# A helical minibinder on a DUF2690 domain-containing protein

Our target today is a DUF2690 domain-containing protein from *Carbonactinospora thermoautotrophica*.

Target sequence: MLAALTLPLTGSVLVSPAAQAGTTATCHAASCHGKDPNLTGCARDARTVKTAYADDLKIELRYSPTCQAAWGRISNGAVEDEVQIQRSDGASFPRTAITSGHDAYTPMVNDAGYTARACGWEYSWINSSACTGWY

Starting minibinder: VRRLPGMSEAELIRYRLRVAQSRMERVRRHGIGPDDPLMRAYEALEAAPEEELEAALDRYERELEEYKRRKLQ

Backbone model:
């Protein structure tokens, strides 16, 4: 296989793009449940599939196709603002609070065969809350 | 303001100050007058000497809840 691909080689500097394209995630579906989306690598291919707002608090439902896992993220928040991931069968985790800065994200839920949503709470304006739609 | 198990009084005061600062960034973005009681309480908190910090935080936190109630009218 010559450089086969004329990638001289070696294991290969010109490695298949698919092999390099973020296949480094360390979990999939059930094994992602309760894990951190950044530490597992699932965040690398994540996309925002639903959005909601509580006042100016942005609430996103994040989804990784590689991991088949979902989680919540909030941004533009204040310390003590919270986010929670909720799964269609009632699975969830305790709310995650912003402890510094303006952002926080939840642990992942296994989303294979389920839908999920993200909910957020802000405590600086009028104590409003919102949930995304289900995805 | 949450109080976590094992947090010392000094750690709690520092945390409450961080919360106050973060929330006032949000409140200022919505607009707040310089004579508003919340703004005055926050300025007093910023100026408070160490031995008065807890009382100043208590006053600020009460004014924040009053501020929220006014906005719901």
């Amino acid at each position: 296989m010559l450089a086969a691909l004329t990638l001289p080689l070696t294991g290969s500097v010109l490695v298949s793009p698919a092999a390099q394209a973020g296949t480094t995630a360390t979990c999939h579906a059930a094994s992602c449940h309760g894990k951190d989306p950044n530490l597992t690598g699932c965040a690398r291919d994540a996309r925002t599939v639903k959005t909601a707002y509580a006042d100016d608090l942005k609430i996103e439902l994040r989804y990784s196709p590689t991991c088949q896992a979902a989680w919540g993220r909030i941004s533009n928040g204040a310390v003590e603002d919270e986010v929670q991931i909720q799964r269609s069968d009632g699975a969830s985790f305790p709310r995650t609070a912003i402890t510094s800065g303006h952002d926080a994200y939840t642990p992942m839920v296994n989303d294979a065969g389920y839908t999920a949503r993200a909910c957020g709470w802000e405590y600086s304006w009028i104590n409003s809350s919102a949930c995304t739609g289900w995805y | 303001v949450r109080r976590l198990p094992g947090m010392s009084e000094a750690e709690l005061i520092r945390y409450r100050l961080r919360v106050a600062q973060s929330r006032m960034e949000r409140v200022r973005r919505h607009g707040i007058g310089p004579d508003d009681p919340l703004m005055r309480a926050y300025e007093a908190l910023e100026a408070a000497p160490e031995e008065e910090l807890e009382a100043a935080l208590d006053r600020y936190e009460r004014e924040l809840e009053e501020y929220k109630r006014r906005k719901l009218q």

The structures I describe, and every verdict on whether a substitution helped, hurt or left binding alone, came from computation, not measurement, so whether any of these designs really binds is unknown.

## Helix 1 and helix 3 around S124 and W125

The first mutant carried R26V and K71V. R26, on the binder's helix 1, made salt bridges with the target's D55, D81 and E122, hydrogen-bonded to the backbone of N76 and packed on S124. K71, on helix 3, lay against W125. Which would you rather have here, charge or a small greasy side chain?

The pair was predicted to stabilize the complex, and it became the current lead. V26 kept only the packing on S124, while V71 touched both W125 and I126. A likely reason is that valine suits the nonpolar surface of W125 and I126 better than lysine does. The two substitutions were not separated, so neither can claim the gain.

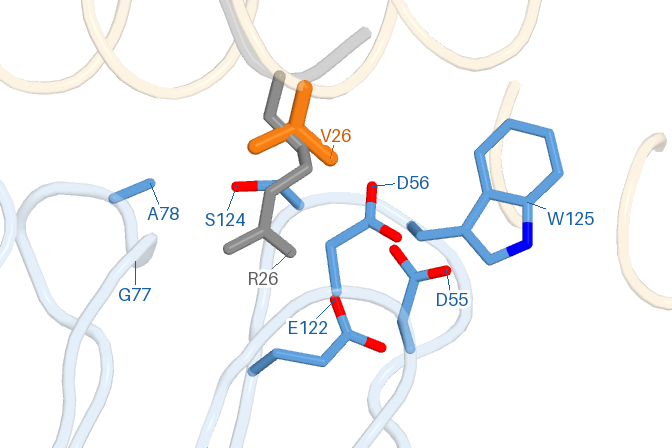
R26V, old side chain in gray and new in orange, with target residues D55, D56, G77, A78, E122, S124 and W125 in blue. Here and below, any dashes link polar atoms that lie close in one sampled model; the text counts only contacts that most of the models share.

The next mutant combined V27I and H30K, both on helix 1. V27 made only marginal contact with S124. H30 hydrogen-bonded to D55 and packed on D55 and W125.

Predicted affinity increased, and both substitutions were carried forward. I27 still only grazed S124. K30 formed salt bridges with D55 and D56 and stayed against W125. The plausible explanation is charge: lysine is reliably positive, histidine often is not, and this loop of the target is acidic. The share owed to V27I is unknown.

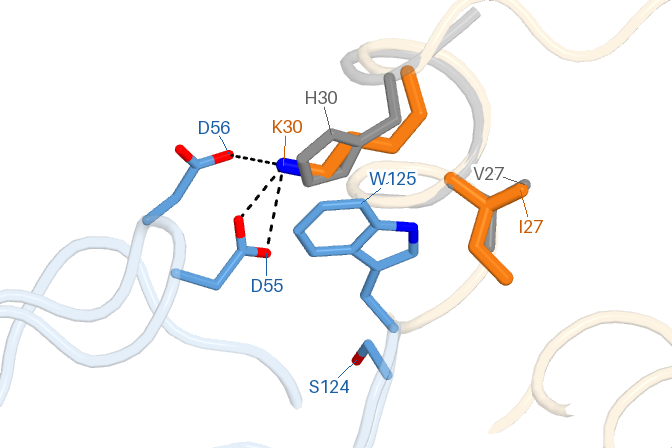
H30K and V27I, with target residues D55, D56, S124 and W125.

## The charged contacts at E80 and D55–D56

Now two positively charged residues of helix 1 changed together, as R23K and K30G. R23 held a salt bridge with E80, on a target strand, hydrogen-bonded to the backbone of Y123, and packed on Y123 and S124. K30 had its salt bridges with D55 and D56 and its packing on W125.

This mutant was predicted to be strongly damaging, and the current lead stayed as it was. K23 kept the salt bridge with E80 but lost the other contacts. G30 had no steady contact with the target at all. Glycine has no side chain to offer either the acidic loop or W125, which probably accounts for part of the loss; R23K may account for some too.

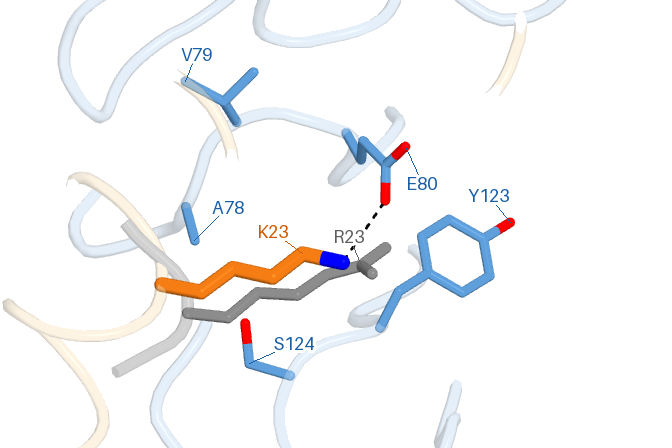
R23K, with target residues A78, V79, E80, Y123 and S124.

Another mutant brought together R2K, V19E and K30R. R2, in the binder's N-terminal loop, made a backbone hydrogen bond to E80 and a salt bridge with E82. V19, on helix 1, packed on V79 and E80. K30 was still paired with D55 and D56 and resting on W125.

The set was predicted to destabilize the complex severely, and it was dropped. The model did not place this mutant reliably on the target, so its new contacts cannot be read. One suspect is V19E, which swaps a nonpolar side chain for a negative one beside the negative E80. That is an inference, since the three substitutions were never pulled apart here.

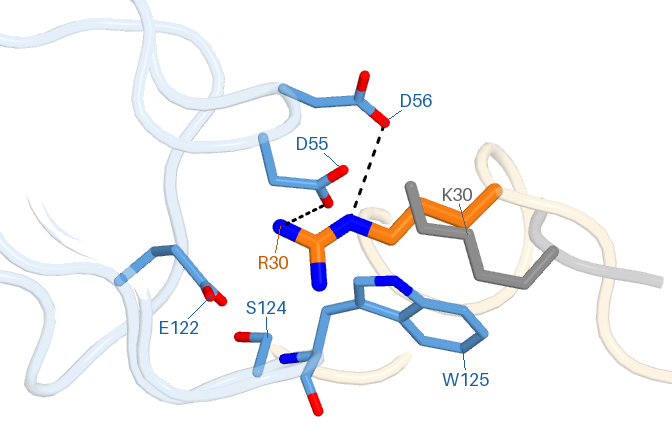
K30R, with target residues D55, D56, E122, S124 and W125.

## W125 and the binder's N-terminal side

Next came a single substitution, Y67F, on helix 3. In the current lead Y67 came only just within reach of W125. Phenylalanine keeps the aromatic ring and gives up the hydroxyl.

Predicted affinity decreased, and Y67 was kept. Oddly, F67 packed more fully on W125 than Y67 had. The contacts therefore don't explain the drop, and it is better to leave it unexplained than to invent a role for the hydroxyl.

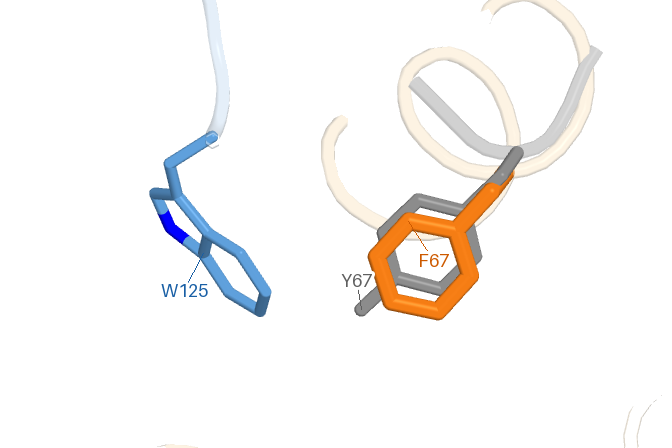
Y67F, with target residue W125.

The mutant after that joined R2M, R18H and E25V. R2 had its backbone hydrogen bond to E80 and its salt bridge with E82. R18, on helix 1, packed on S100. E25, farther along the same helix, hydrogen-bonded to H102.

Together they were predicted to be damaging, and none was carried forward. M2 kept the backbone hydrogen bond and packed on E80, but the salt bridge with E82 was gone. H18 touched V79 and hydrogen-bonded to the backbone of T99. V25 packed on H102 without the hydrogen bond. The lost polar contacts at positions 2 and 25 may have outweighed what was gained, though the mutant cannot say which mattered.

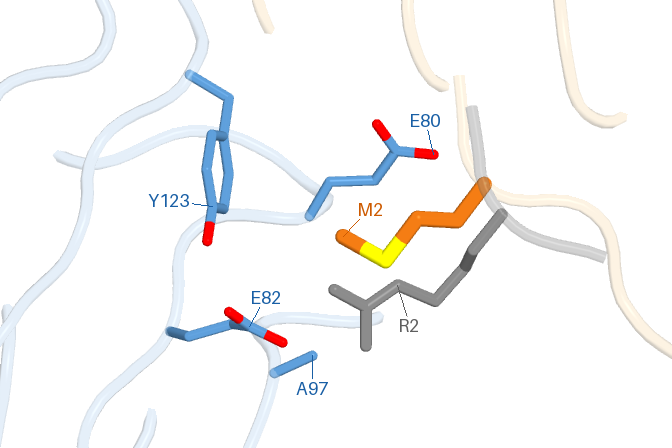
R2M, with target residues E80, E82, A97 and Y123.

Then three nonpolar positions changed at once: V1Y, V26L and V71F. V1, in the N-terminal loop, packed on E80. V26 packed on S124, and V71 on W125 and I126.

The complex was predicted to be strongly destabilized, so the valines remained. Y1 hardly met E80. L26 shifted its packing from S124 to G77 and A78, and F71 held W125 but let go of I126. Elsewhere, the binder's R29 lost a salt bridge with D56. Larger side chains may simply have fitted poorly, but the result belongs to the trio.

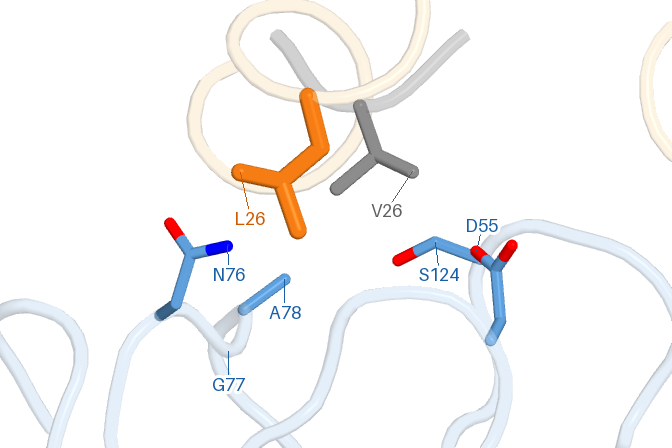
V26L, with target residues D55, N76, G77, A78 and S124.

## S124 and the acidic loop

L64H was tested alone. L64 sits on helix 3 and made only glancing contact with S124. The substitution puts a polar ring where there had been a greasy chain.

This one was predicted to be advantageous, and H64 joined the current lead. It hydrogen-bonded to the backbone of S124 and packed on that residue as well. R23 lost its packing on Y123 along the way. The probable benefit is polarity: histidine can hydrogen-bond to the exposed backbone, which leucine's side chain cannot do.

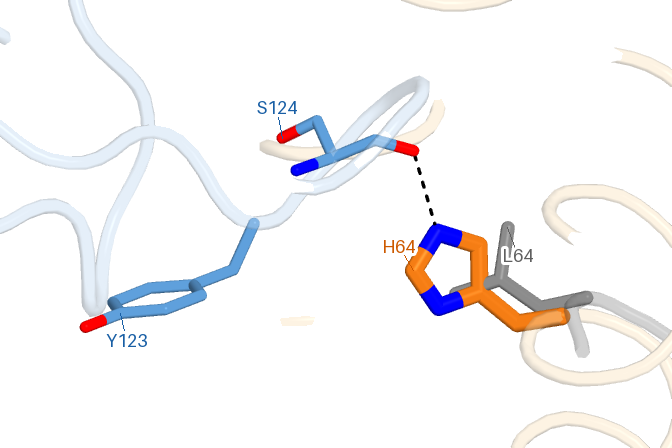
L64H, with target residues Y123 and S124.

K30R now appeared by itself. K30 made salt bridges with D55 and D56 and packed on W125. Arginine carries the same charge on a bulkier, flatter end group, so try a guess before reading on.

Predicted affinity decreased, and K30 stayed. R30 kept both salt bridges and the packing on W125, and even added packing on D55. Yet L4 and Y15 came away from T99, and R18 from S100. The larger arginine may have disturbed the fit elsewhere; positive charge alone was evidently not enough.

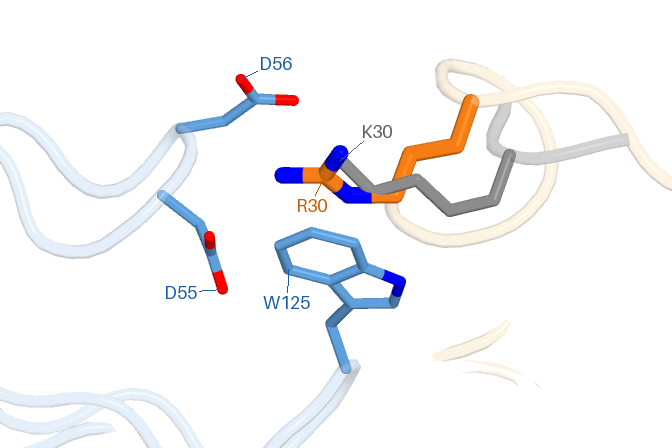
K30R, with target residues D55, D56 and W125.

R28K was another lone substitution on helix 1. R28 had no steady contact with the target.

It was predicted to be tolerated, with binding about the same, and the current lead was left unchanged. K28 made no steady contact either. Exchanging one positive residue for another away from the interface would be expected to matter little.

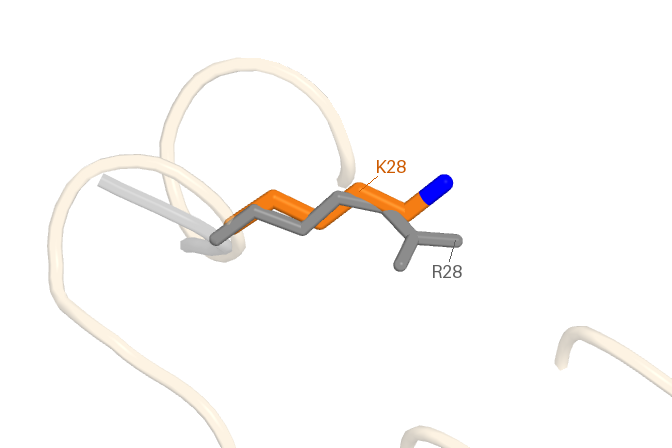
R28K, with no target residue close enough to be drawn.

## The stretch from A78 to H102

S22M and I27T came next, both on helix 1. S22 packed on A78 and V79 and hydrogen-bonded to the backbone of V79. I27 made slight contact with S124.

The pair was predicted to be severely damaging, and it was set aside. M22 packed on A78, V79 and H102 but no longer had the hydrogen bond. T27 touched S124 as lightly as I27 had. Y15 also lost T99, R18 lost S100, and Y67 lost W125. A long methionine in place of a small serine that hydrogen-bonds is a reasonable suspect, but I27T may have contributed.

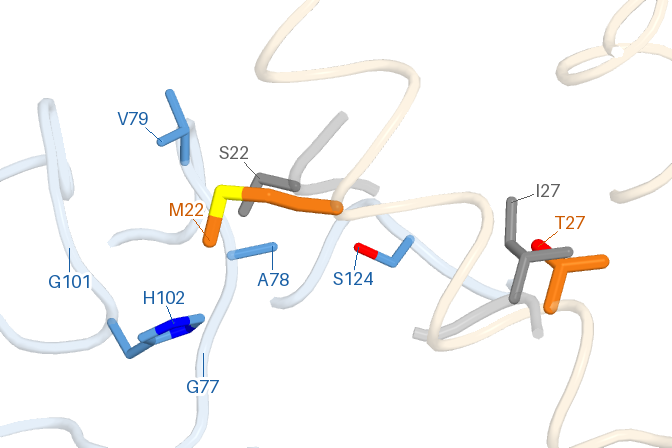
S22M and I27T, with target residues G77, A78, V79, G101, H102 and S124.

The following mutant paired Y15F with V26W. Y15, on helix 1, packed on V79, E80 and T99. V26 packed on S124. Tryptophan can cover far more surface than valine, so it is worth guessing whether that would pay.

It was predicted to destabilize the complex heavily, and V26 and Y15 were retained. F15 kept the packing of Y15. W26 hydrogen-bonded to D55 and spread over D55, D56, L57, G77, E122 and S124. More contact did not mean better predicted binding. The bulk of tryptophan may have been costly to fit, although Y15F came along with it.

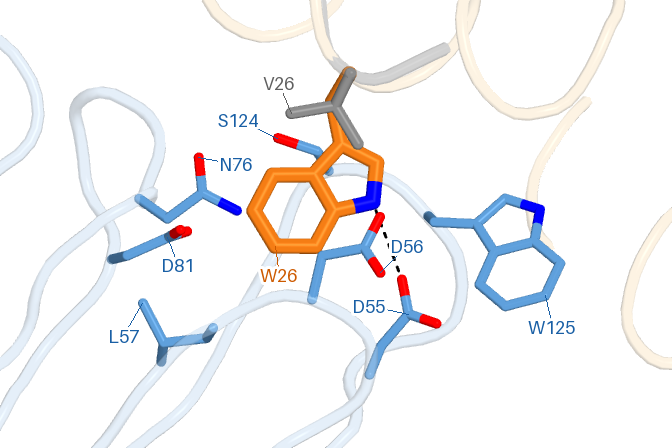
V26W, with target residues D55, D56, L57, N76, D81, S124 and W125.

R18I was tried alone. R18 hydrogen-bonded to the backbone of T99 and packed on S100.

No clear change in affinity was predicted, and R18 remained in the current lead. I18 only brushed V79, and L4 lost its packing on T99. The contacts of R18 therefore seem to contribute little overall, perhaps because isoleucine's nonpolar character offsets their loss.

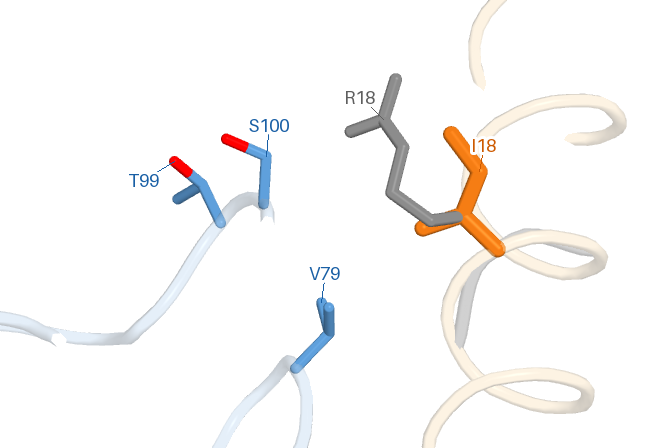
R18I, with target residues V79, T99 and S100.

## From E80 across to I126

A broader mutant combined R23Q, V26Y and K68Y. R23 held its salt bridge with E80 and packed on S124. V26 packed on S124. K68, on helix 3, hydrogen-bonded to the backbone of Y123 and to N127, and packed on S124, W125 and N127.

Predicted affinity fell sharply, and all three original residues were kept. Q23 packed on S124 without the salt bridge, as expected for a side chain with no charge. Y26 hydrogen-bonded to D55 and to the backbone of D56, and packed on D56, A78, S124 and W125. Y68 kept N127 and gained I126, but lost Y123, S124 and W125. The damage cannot be divided among them.

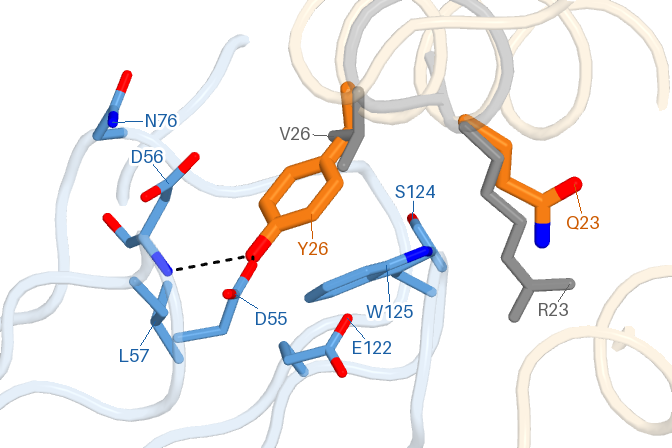
V26Y and R23Q, with target residues D55, D56, L57, N76, E122, S124 and W125.

I27T returned in new company, with L72V. I27 again touched S124 lightly. L72, on helix 3, packed on I126.

The mutant was predicted to be damaging, and the current lead held. T27 stayed marginal and V72 still packed on I126, while L4 and Y15 lost T99. Both substitutions trim nonpolar bulk, which may have weakened the fit, but the contacts at the two positions barely changed.

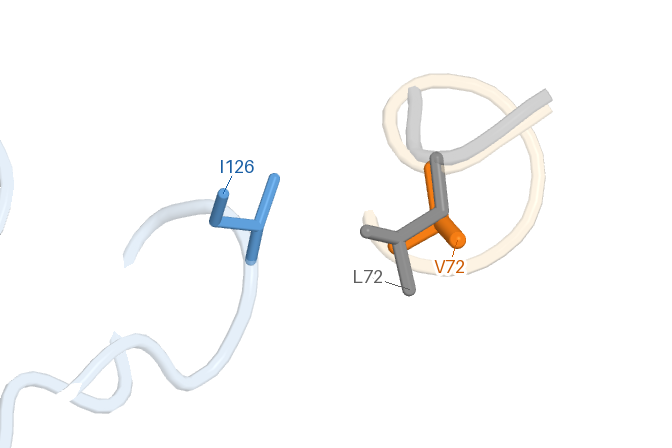
L72V, with target residue I126.

Three ring-bearing side chains went in with R23H, H64F and V71F. R23 had its salt bridge with E80 and packed on S124. H64 hydrogen-bonded to the backbone of S124 and packed there. V71 packed on W125 and I126.

The complex was predicted to be destabilized, and the lead did not change. H23 hydrogen-bonded to the backbone of V79 but had no salt bridge with E80. F64 packed on S124 without the hydrogen bond, which its side chain cannot form. F71 had only faint contact with I126. Lost polar contacts are a likely contributor, with no way to rank the three.

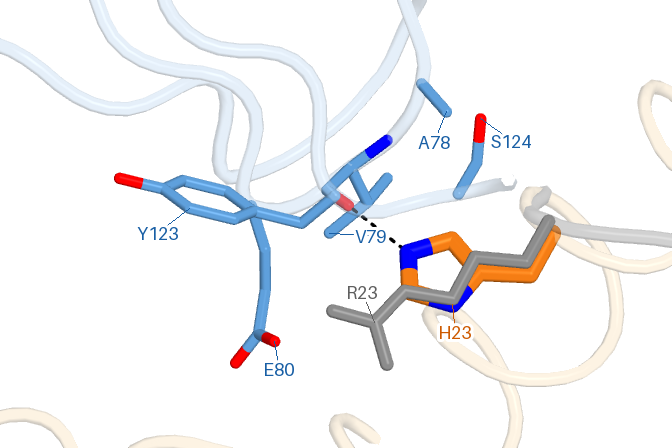
R23H, with target residues A78, V79, E80, Y123 and S124.

Y67F also came back, now alongside R40K and P49S. Y67 packed on W125. R40, on helix 2, and P49, in a loop, had no steady contact with the target.

This time the mutant was predicted to be advantageous, and all three substitutions were carried forward. F67 packed on W125, as Y67 had, and I27 now reached W125 too. K40 and S49 still touched nothing. Y67F alone had been predicted to weaken an earlier lead, one without H64. The difference may lie in that background or in the distant substitutions; the contacts don't settle it.

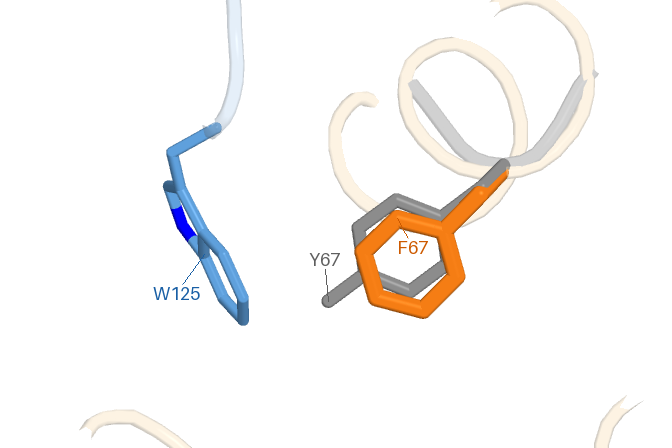
Y67F, with target residue W125.

## The complex as a whole

That last mutant was the overall best, and its predicted affinity was far higher than that of the starting minibinder. It differs from the start by R26V, V27I, H30K, R40K, P49S, L64H, Y67F and K71V.

Final sequence: VRRLPGMSEAELIRYRLRVAQSRMEVIRRKGIGPDDPLMKAYEALEAASEEELEAALDRYEREHEEFKRRVLQ

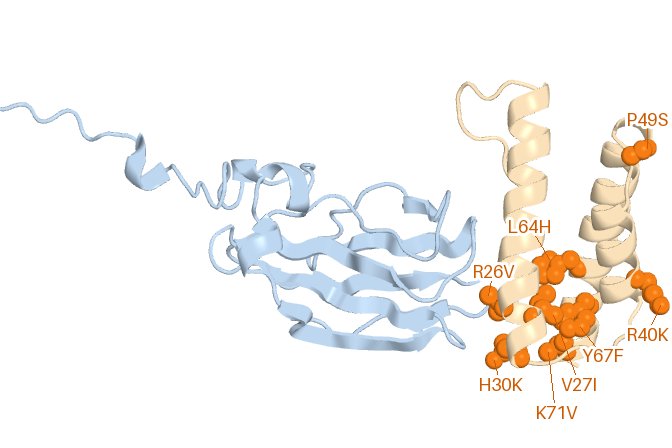
The whole final complex, target in pale blue and binder in pale orange, with the side chains that differ from the start as orange spheres.

## What this target wants from a binder

The predictions favor a helical face that is nonpolar at its center and positively charged at chosen points. Around S124, W125 and I126, they favor compact nonpolar side chains: valine at 26 and 71, isoleucine at 27 and leucine at 72. Larger residues at 26 and 71 appeared only in mutants that lost predicted affinity, always with other substitutions.

Position 30 gives the clearest lesson. It wants lysine, facing D55 and D56 beside W125; arginine alone was predicted to be worse. At 23, arginine facing E80 is the safer choice, since lysine, glutamine and histidine all came in losing combinations. At 64, histidine is favored for its hydrogen bond to the backbone of S124.

Keep S22, V19 and K68 unless there is good reason to change them, remembering that each was tested only in company. Position 18 is permissive toward isoleucine, and 28 toward lysine. Position 67 accepts an aromatic residue against W125, but whether tyrosine or phenylalanine is better seems to depend on the rest of the design.

Above all, avoid filling space for its own sake. W26 gained many contacts in a mutant that was still predicted to bind much less well.